The target was Csm2 from Bacillaceae, a small subunit of type III-A CRISPR interference complexes. The site was a mostly helical surface, where several arginines and lysines lay beside a patch of nonpolar side chains.

Target sequence: MMSEKFGKIYFNNRDISIKSADGYMYKVQKKELLNITLSNKEKVYFTPLKNRKDFFATNIYSELAKYFKDHVLILEKCDYDKFCNQTLEYAKRLKAGKVTTSMIRKVYDQINRAKSISEIKRLRPQFAYIAGRNPDNTVRELMHILDYLAKQADLQSNTHLENIKQFMEAVVAYLKFVGDKDN

Starting minibinder, 92 residues: SSLTPAERAAQVKAEIAKSRRMLKEQIRNIREDFEEDMREAERKAARGEEDEEDEGLTLEQKKAKLRRNFKNFIKMLLKWNRRTVAKLLALL

The predicted pose of the binder on its target:
Amino acid sequence: MMSEKFGKIYFNNRDISIKSADGYMYKVQKKELLNITLSNKEKVYFTPLKNRKDFFATNIYSELAKYFKDHVLILEKCDYDKFCNQTLEYAKRLKAGKVTTSMIRKVYDQINRAKSISEIKRLRPQFAYIAGRNPDNTVRELMHILDYLAKQADLQSNTHLENIKQFMEAVVAYLKFVGDKDN
Amino acid sequence: SSLTPAERAAQVKAEIAKSRRMLKEQIRNIREDFEEDMREAERKAARGEEDEEDEGLTLEQKKAKLRRNFKNFIKMLLKWNRRTVAKLLALL
């Protein structure tokens, strides 16, 4: 409930901070941004952390990632054209971060073969492993989205299962579209 | 009911077998990624790339970190599988 906040990220020559909608400033350590490319004043979501007398932002992710966290499990109720447009923009983001379809193919294959949400939830350790092995790559943000979706999904929902599959299929398709044109 | 005790036992056995197949695939995927990461760390060290400049970790220290992460995730997967199998057996 109290964990997630949003604000705008600012890059000054000497430091990085988020001015939160709650009125507070949160410090950002450079290590929190290794997996993500953000522009100055971009809207972001984060988890606050108090360390001694200082307030820090952790688990920082883009507004685009927030869109997927909020809409994938209810995709059947969403504007499909908007979903496609957002996924194309996300694929451009992944391409800019040098993520290729081959880098995520194993995870995509496992998600595509899953027969239940229980099987999707069992992939969460693999999402964490992939995130940990790619600290300099935007694939960490994608694994964060997948982990969140797996955590929130209803064990009995075939709709959630199909929506997660449709999300990954769309990501791979658009990533191929933006990245594979020279073949 | 729709299942006899014998049919229920067979179904539980099938689910346990499925759980073990999933575990095996996950371990294989993580091992392959681990081995690739080890080779990449060696290639970067041979080329004198950023890891040498970036944090002061030696090649040996980076490899030890990769082995620890791999070992920890394998232990996690084994624990999850033991928990899953135990829950399935409890249905008998």
């Amino acid at each position: 409930m109290m964990s997630e906040k949003f604000g705008k990220i600012y890059f000054n020559n000497r430091d990085i901070s988020i001015k939160s909608a709650d009125g507070y400033m949160y410090k950002v350590q450079k290590k929190e941004l290794l997996n993500i490319t953000l522009s100055n004043k971009e809207k972001v979501y984060f988890t606050p952390l108090k360390n001694r007398k200082d307030f820090f932002a952790t688990n920082i992710y883009s507004e685009l990632a927030k869109y997927f966290k909020d809409h994938v499990l209810i995709l059947e109720k969403c504007d499909y054209d908007k979903f496609c447009n957002q996924t194309l923009e996300y694929a451009k983001r992944l391409k800019a971060g040098k993520v290729t379809t081959s880098m995520i193919r194993k995870v995509y294959d496992q998600i595509n073969r899953a027969k239940s949400i229980s099987e999707i939830k069992r992939l969460r350790p693999q999402f964490a492993y992939i995130a940990g092995r790619n600290p300099d790559n935007t694939v960490r943000e994608l694994m964060h989205i997948l982990d969140y979706l797996a955590k929130q999904a209803d064990l009995q929902s075939n709709t959630h299962l199909e929506n997660i599959k449709q999300f990954m299929e769309a990501v791979v398709a658009y990533l191929k579209f933006v990245g594979d044109k020279d073949n | 009911s729709s299942l006899t005790p014998a049919e229920r036992a067979a179904q539980v056995k099938a689910e346990i077998a499925k759980s073990r197949r999933m575990l095996k695939e996950q371990i294989r995927n993580i091992r392959e990624d681990f081995e690739e990461d080890m080779r990449e760390a060696e290639r970067k060290a041979a080329r004198g790339e950023e890891d040498e400049e970036d944090e002061g970790l030696t090649l040996e220290q980076k490899k030890a970190k990769l082995r620890r992460n791999f070992k920890n995730f394998i232990k996690m997967l084994l624990k999850w599988n033991r928990r899953t199998v135990a829950k399935l057996l409890a249905l008998l």

All structures and binding effects here were predicted by a model, and experiments might show otherwise.

The binder's helix 1 ran along the site, forming salt bridges with target K106, R113, E119 and R133, while its helix 3 rested on target P125, A128 and Y129. Each candidate carried mutations in the binder and was compared with the current lead, the best design up to that point.

## Candidate 1: E25I

E25, in helix 1, formed a salt bridge with target R113. With isoleucine there, the model rated the design less likely to bind. It could not place the binder with confidence, so the new contacts were unknown, but losing the charge pair was a plausible cause.

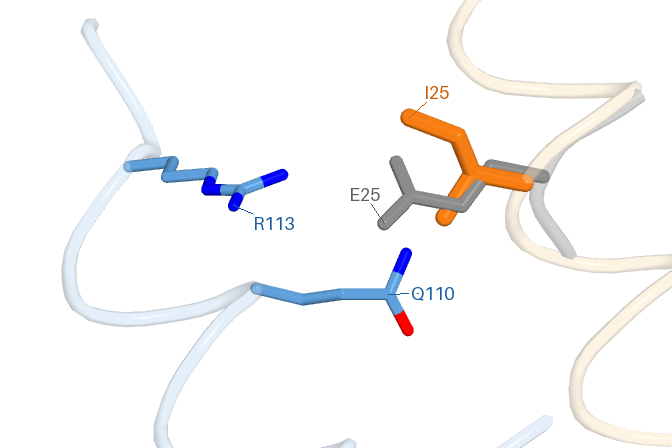
E25I near target Q110 and R113, with the old side chain gray, the new one orange and target residues blue. In every panel, a dashed line is a polar contact in that particular model; the text goes by what most predictions agree on, which may be fewer bonds.

## Candidate 2: I30F

I30, in helix 1, lay against target Y129. Phenylalanine lowered the predicted chance of binding. No reliable pose emerged, perhaps because the ring was too bulky for the space beside the tyrosine.

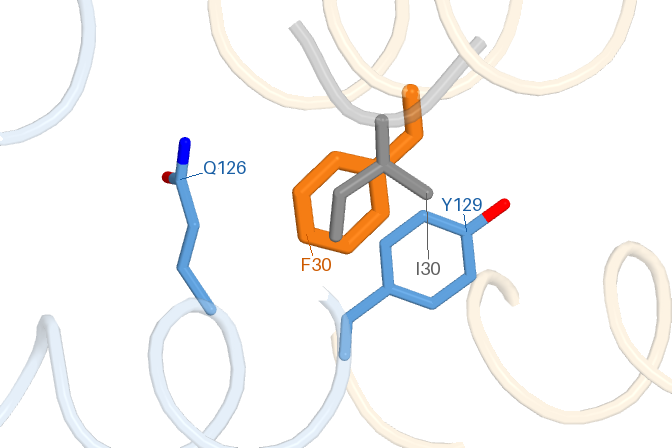
I30F overlaid on the earlier pose, beside target Q126 and Y129.

## Candidate 3: E25W

Tryptophan replaced E25, the partner of target R113. Binding became less likely in the model, and the binder's placement was uncertain. Like isoleucine, tryptophan offered no negative charge, which suggested that the starting design relied on this salt bridge.

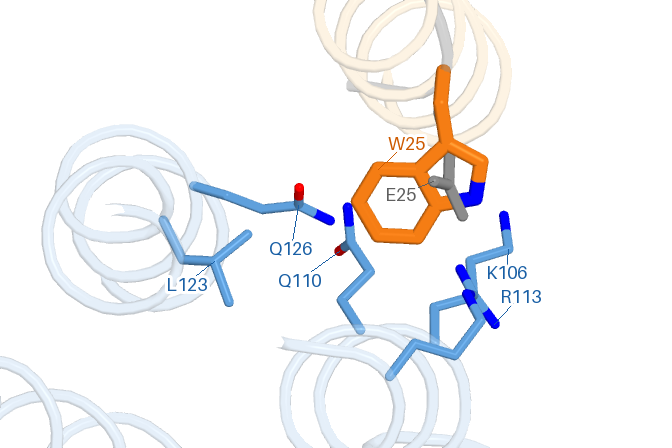
E25W overlaid on the earlier pose, near target Q110, R113 and L123.

## Candidate 4: E36R

E36, in helix 1, had no lasting contact with the target. Reversing its charge gave a design predicted to be less likely to bind, with no dependable pose. Direct contacts did not explain this, though the positively charged site may have repelled the arginine.

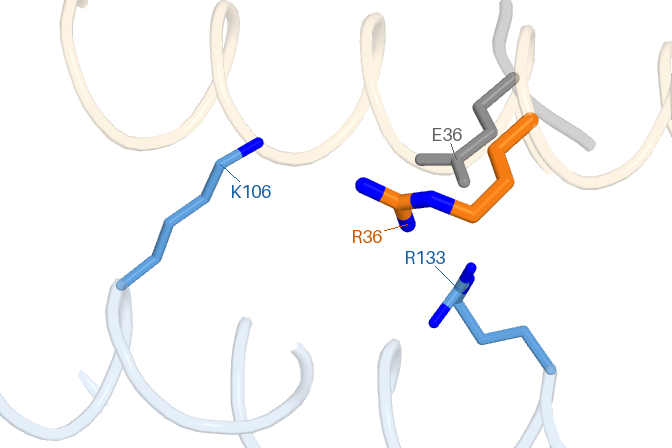
E36R with target K106 and R133.

## Candidate 5: M22N, N29D, M76W

In helix 1, M22 rested on target E119 and R122, while N29 touched target K106 and hydrogen-bonded to Q110. In helix 3, M76 covered target P125. The model judged the triple mutant less likely to bind and left its position unresolved. Replacing both flexible, nonpolar methionines may have spoiled the fit, but no single mutation could be blamed.

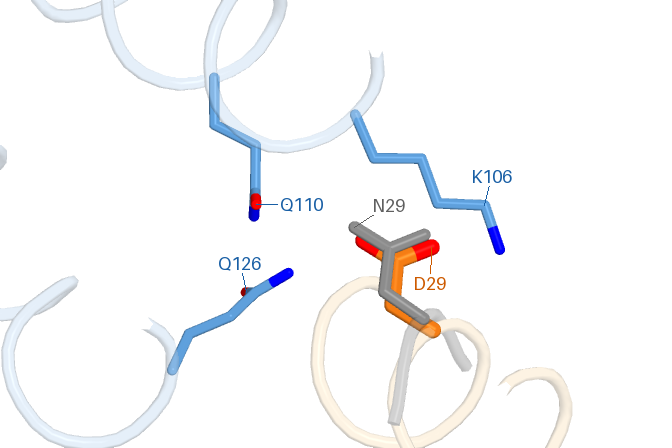
N29D overlaid on the earlier pose, near target K106, Q110 and Q126.

## Candidate 6: F70K, L77W, N81W

These mutations all fell in helix 3, where L77 sat against target P125, F70 grazed target Y129 and N81 brushed target R122. Together they made binding far less likely by the model. There was no trustworthy complex to inspect. The tryptophans may have crowded the interface, or the lysine may have disturbed the binder's own packing.

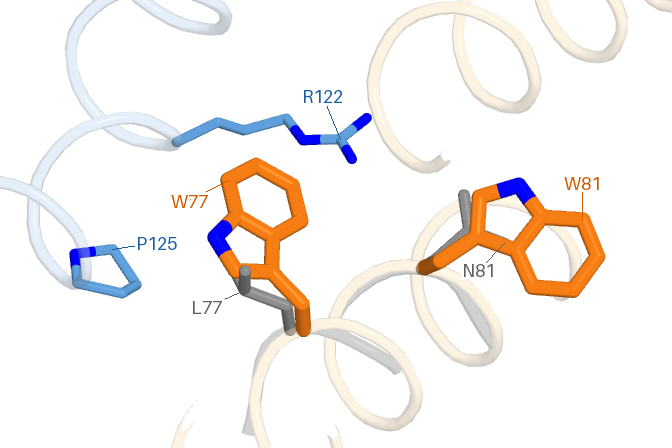
L77W and N81W overlaid on the earlier pose, beside target R122 and P125.

## Candidate 7: S19A, D37Q, F73K

In helix 1, S19 hydrogen-bonded to target R122 and D37 paired with target R133. F73, in helix 3, lay on target A128 and Y129. The predicted likelihood of binding fell sharply, and no clear pose remained. Giving up polar contacts while putting a charge into a nonpolar patch probably compounded the damage.

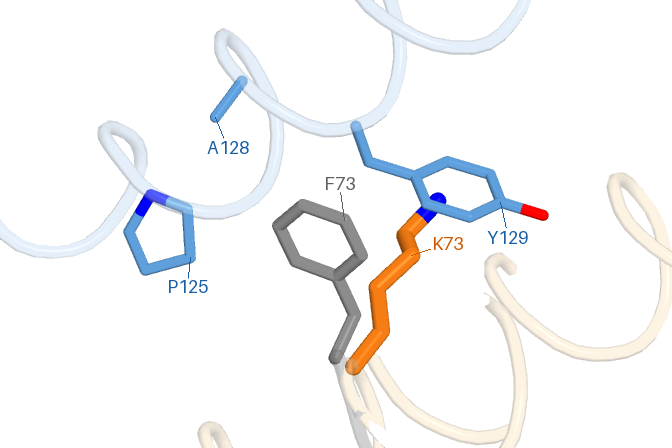
F73K overlaid on the earlier pose, near target P125, A128 and Y129.

## Candidate 8: N29E

Glutamate replaced N29, which touched target K106 and hydrogen-bonded to Q110. The model found this candidate less likely to bind and could not position it reliably. Although an acid can pair with lysine, the longer side chain may have fitted poorly, and it lacked the amide's hydrogen-bond donor.

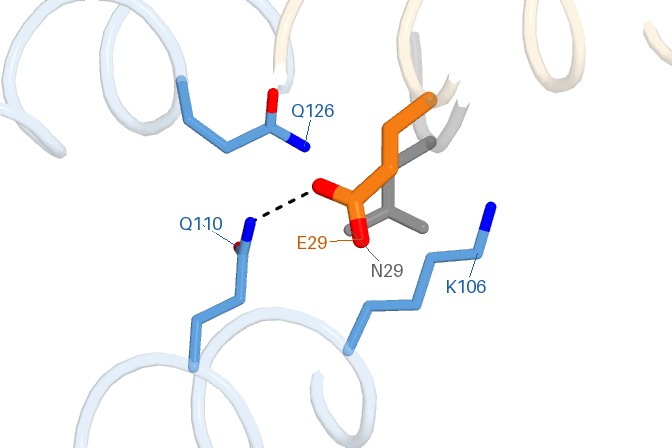
N29E with target K106, Q110 and Q126.

## Candidate 9: S19E, M22Q, Q26S

These helix 1 residues converged on target R122. S19 hydrogen-bonded to it, M22 lay against it and target E119, and Q26 hydrogen-bonded to its backbone. The mutant was less likely to bind, by the model, and its pose was doubtful. The cluster had presumably been disrupted, though the mutations' separate effects were unknown.

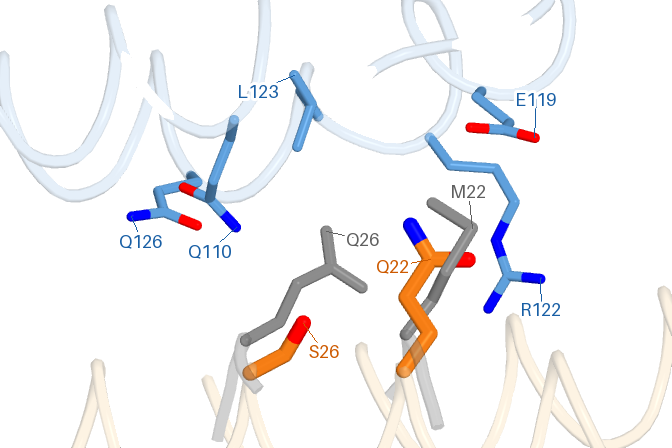
M22Q and Q26S overlaid on the earlier pose, near target E119, R122 and L123.

## Candidate 10: F73I

Isoleucine replaced the helix 3 ring that lay on target A128 and Y129. The model rated the result more likely to bind, making it the current lead. I73 kept contact with target Y129 and met P125 instead of A128, so a smaller, branched side chain seemed to suit the patch. Elsewhere, binder D33 gained a salt bridge with target R133, while binder D51 approached the similarly charged target D136.

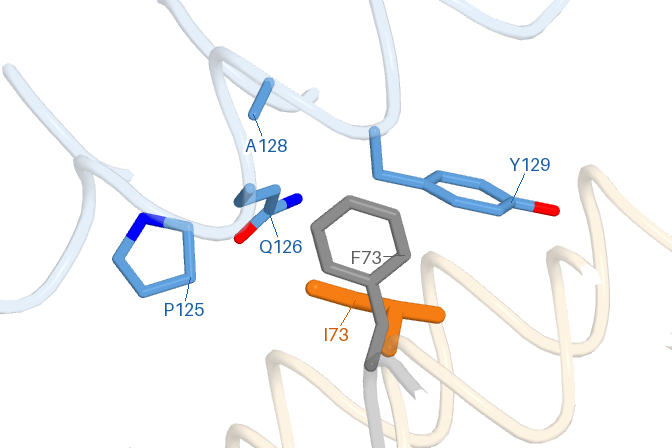
F73I with target P125, A128 and Y129.

## Candidate 11: K18R

K18, in helix 1, had paired with target E119 at the start but had no stable contact in the current lead. Arginine made predicted binding far more likely, and K18R was carried forward with F73I. R18 formed a salt bridge with target E119, hydrogen-bonded to the backbone of target R113 and lay against target K115 despite their shared charge. The mutation preserved charge, so the gain probably came from arginine's reach and its broad, hydrogen-bonding tip.

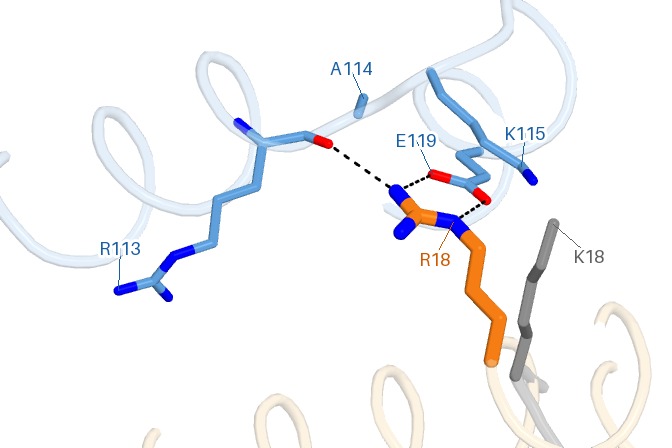
K18R with target R113, K115 and E119.

## Candidate 12: D33L, L78K, W80L

D33, in helix 1, formed salt bridges with target K106 and R133, and also met R133 through packing and a backbone hydrogen bond. In helix 3, L78 had no regular target contact, and W80 leaned on target K121 and R122. The combination was more likely to bind in the model and became the current lead.

L33 nestled against target I130 and R133, L80 touched target P125, and K78 found no steady partner. Nonpolar packing may have outweighed the lost salt bridges, since even arginine offers a hydrocarbon stem to rest on. The credit belonged to the three mutations jointly.

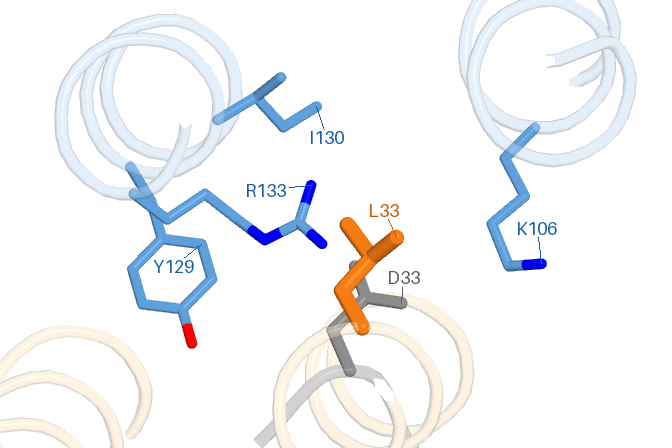
D33L with target K106, I130 and R133.

## Candidate 13: E25Y, N81Y, T84Y

E25 still paired with target R113, while N81 and T84 in helix 3 only skimmed target R122. With tyrosine at all three, the design was predicted to be about as likely to bind, so the current lead stayed. Y25 lay across target D109, Q110 and R113, Y84 met target R122, and Y81 had no consistent contact. Binder E15 also gained a salt bridge with target K115, and binder E53 touched target P135. These additions may have offset the lost charge pair, or this lead may have depended on it less than the starting design did.

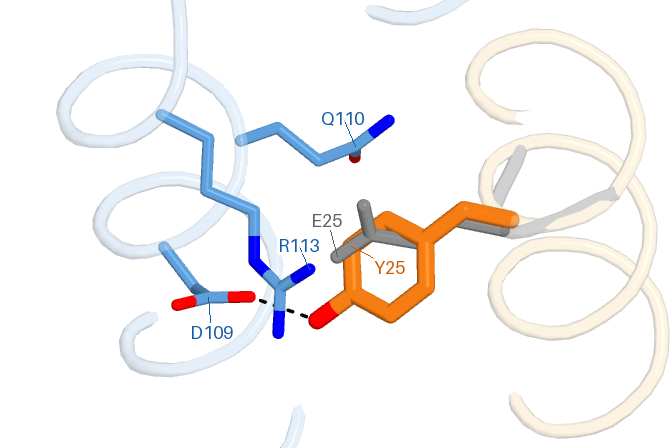
E25Y with target D109, Q110 and R113.

## Candidate 14: Q26R

Q26 hydrogen-bonded to the backbone of target R122. Arginine in its place left the design far less likely to bind, according to the model. R26 touched target L123, but the hydrogen bond was gone. Binder M22 also lost its packing against target R122 and L123, and binder L80 came off target P125. A new salt bridge from binder K44 to target D136, with the like-charged binder D51 close by, did not compensate. The longer, positive side chain had probably pushed the center of the interface apart.

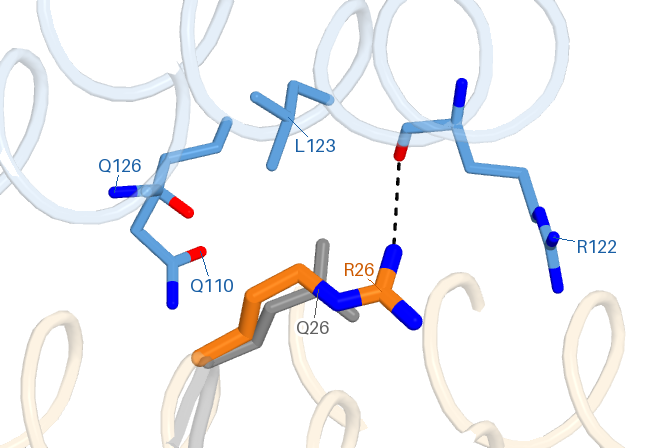
Q26R with target R122, L123 and Q126.

## Candidate 15: R18H, I30V, F34Y

Along helix 1, R18 engaged target R113, K115 and E119, I30 lay on target Q126 and Y129, and F34 grazed Y129. The predicted chance of binding hardly moved, and the mutations were not kept. H18 still touched target K115 and hydrogen-bonded to E119, but lacked the salt bridge and backbone bond. V30 and Y34 reproduced their predecessors' contacts. In this combination, histidine apparently did enough of arginine's job.

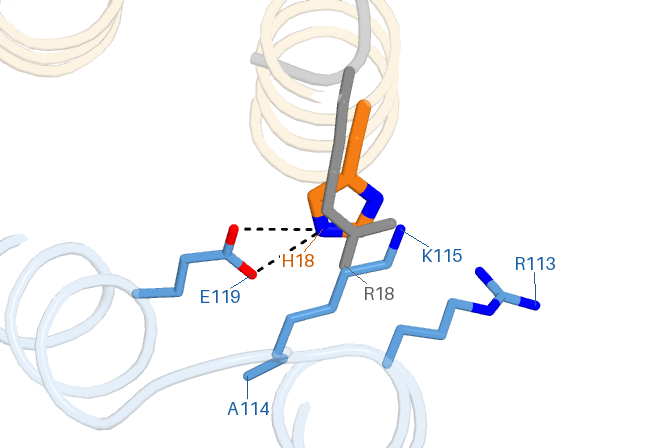
R18H with target R113, K115 and E119.

## Candidate 16: F70W, L80E, T84N

In helix 3, L80 rested on target P125, while F70 and T84 lightly touched target Y129 and R122, respectively. The model saw binding as about equally likely, leaving the current lead in place. W70 remained marginal, E80 made no persistent contact, and N84 settled against target R122. Binder L33 added a backbone hydrogen bond to target R133. Small gains and losses may have cancelled.

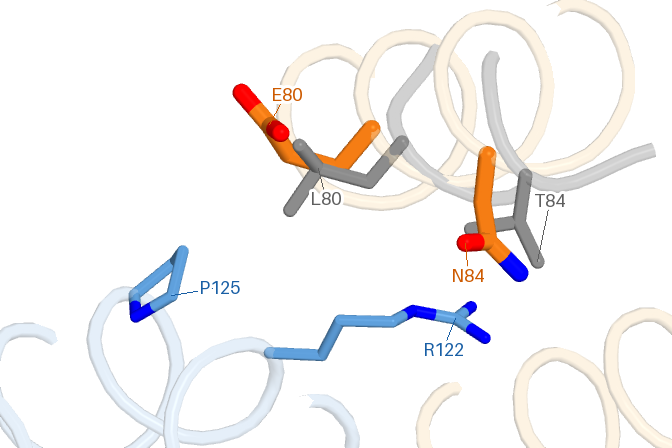
L80E and T84N with target R122 and P125.

## Candidate 17: M22E, L33E, D37Q

M22 covered target E119, R122 and L123, L33 lay against target I130 and R133, and D37 paired with R133. Mutating all three made the design much less likely to bind in the model, which found no convincing pose. Acids had replaced nonpolar side chains, one beside the target's own E119, and the salt-bridging aspartate was gone. Any of these could have contributed.

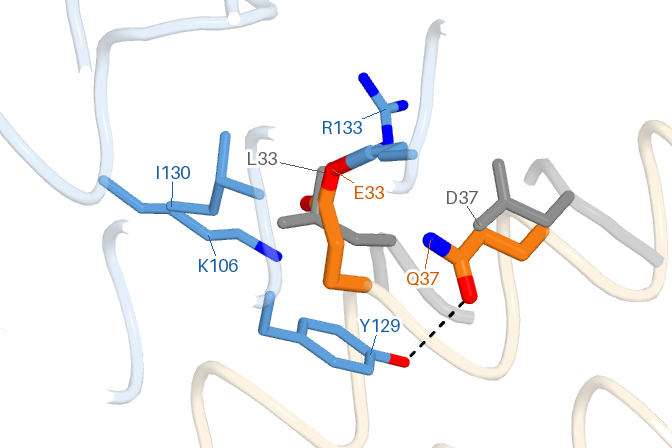
L33E and D37Q with target K106, I130 and R133.

## Candidate 18: L80V

Valine shortened the side chain of L80, which touched target P125. By the model, binding was about as likely as before, and the current lead was retained. V80 lost that contact and only brushed target R122, while binder R28 came near the like-charged target R113. Packing from position 80 therefore seemed dispensable.

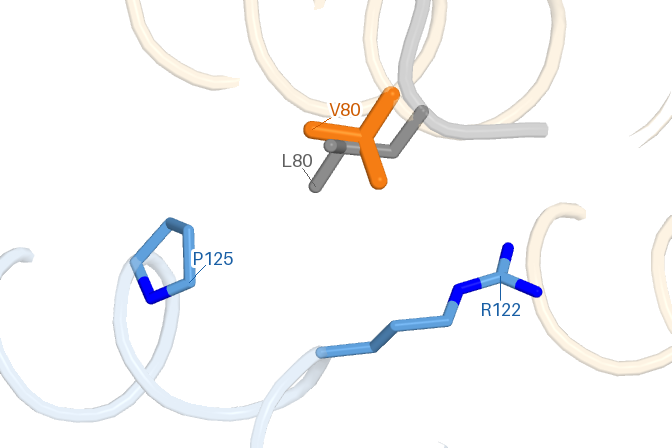
L80V with target R122 and P125.

## The resulting design

The best design overall was candidate 12, carrying K18R, D33L, F73I, L78K and W80L. The model rated it far more likely to bind than the starting design and was confident of its interface.

Final sequence: SSLTPAERAAQVKAEIARSRRMLKEQIRNIRELFEEDMREAERKAARGEEDEEDEGLTLEQKKAKLRRNFKNIIKMLKKLNRRTVAKLLALL

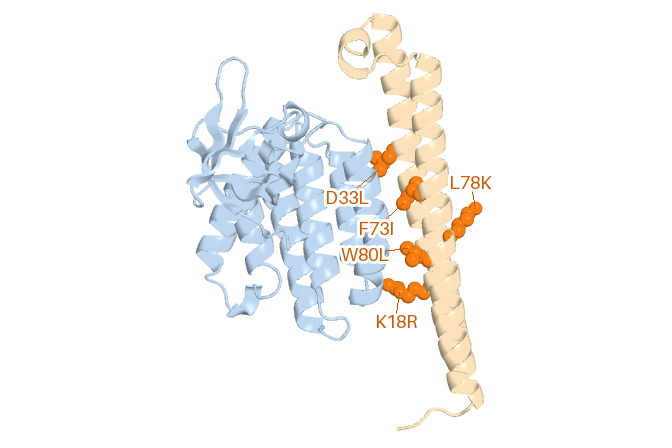
The final complex, with the target pale blue, the binder pale orange and the side chains changed from the start as orange spheres.

The predictions favored a helix 1 that interleaved polar and nonpolar side chains. Arginine at binder position 18 reached target E119 and the nearby backbone and clearly outdid lysine, with histidine tolerated in one combination. Q26 supplied a hydrogen bond to the backbone of target R122, flanked by S19 and M22, which were only mutated in groups. Binder E25, E32 and D37 paired with target R113, K106 and R133, although E32 was never varied and E25 proved replaceable in one later combination.

Against target P125, Y129 and I130, the model preferred moderately sized nonpolar side chains: isoleucine at binder position 73, isoleucine or possibly valine at 30 and, on evidence from grouped mutations, leucine at 33 and methionine at 76. Positions 80 and 84 were more permissive.

The predictions argued against phenylalanine at 30, arginine at 26 or 36, glutamate at 29, and isoleucine or tryptophan alone at 25. They also disfavored combinations that made position 22 polar, put a charge at 73 or loaded 77 and 81 with tryptophan. Despite the site's positive charge, they favored keeping nonpolar packing and well-placed hydrogen bonds over simply adding acids.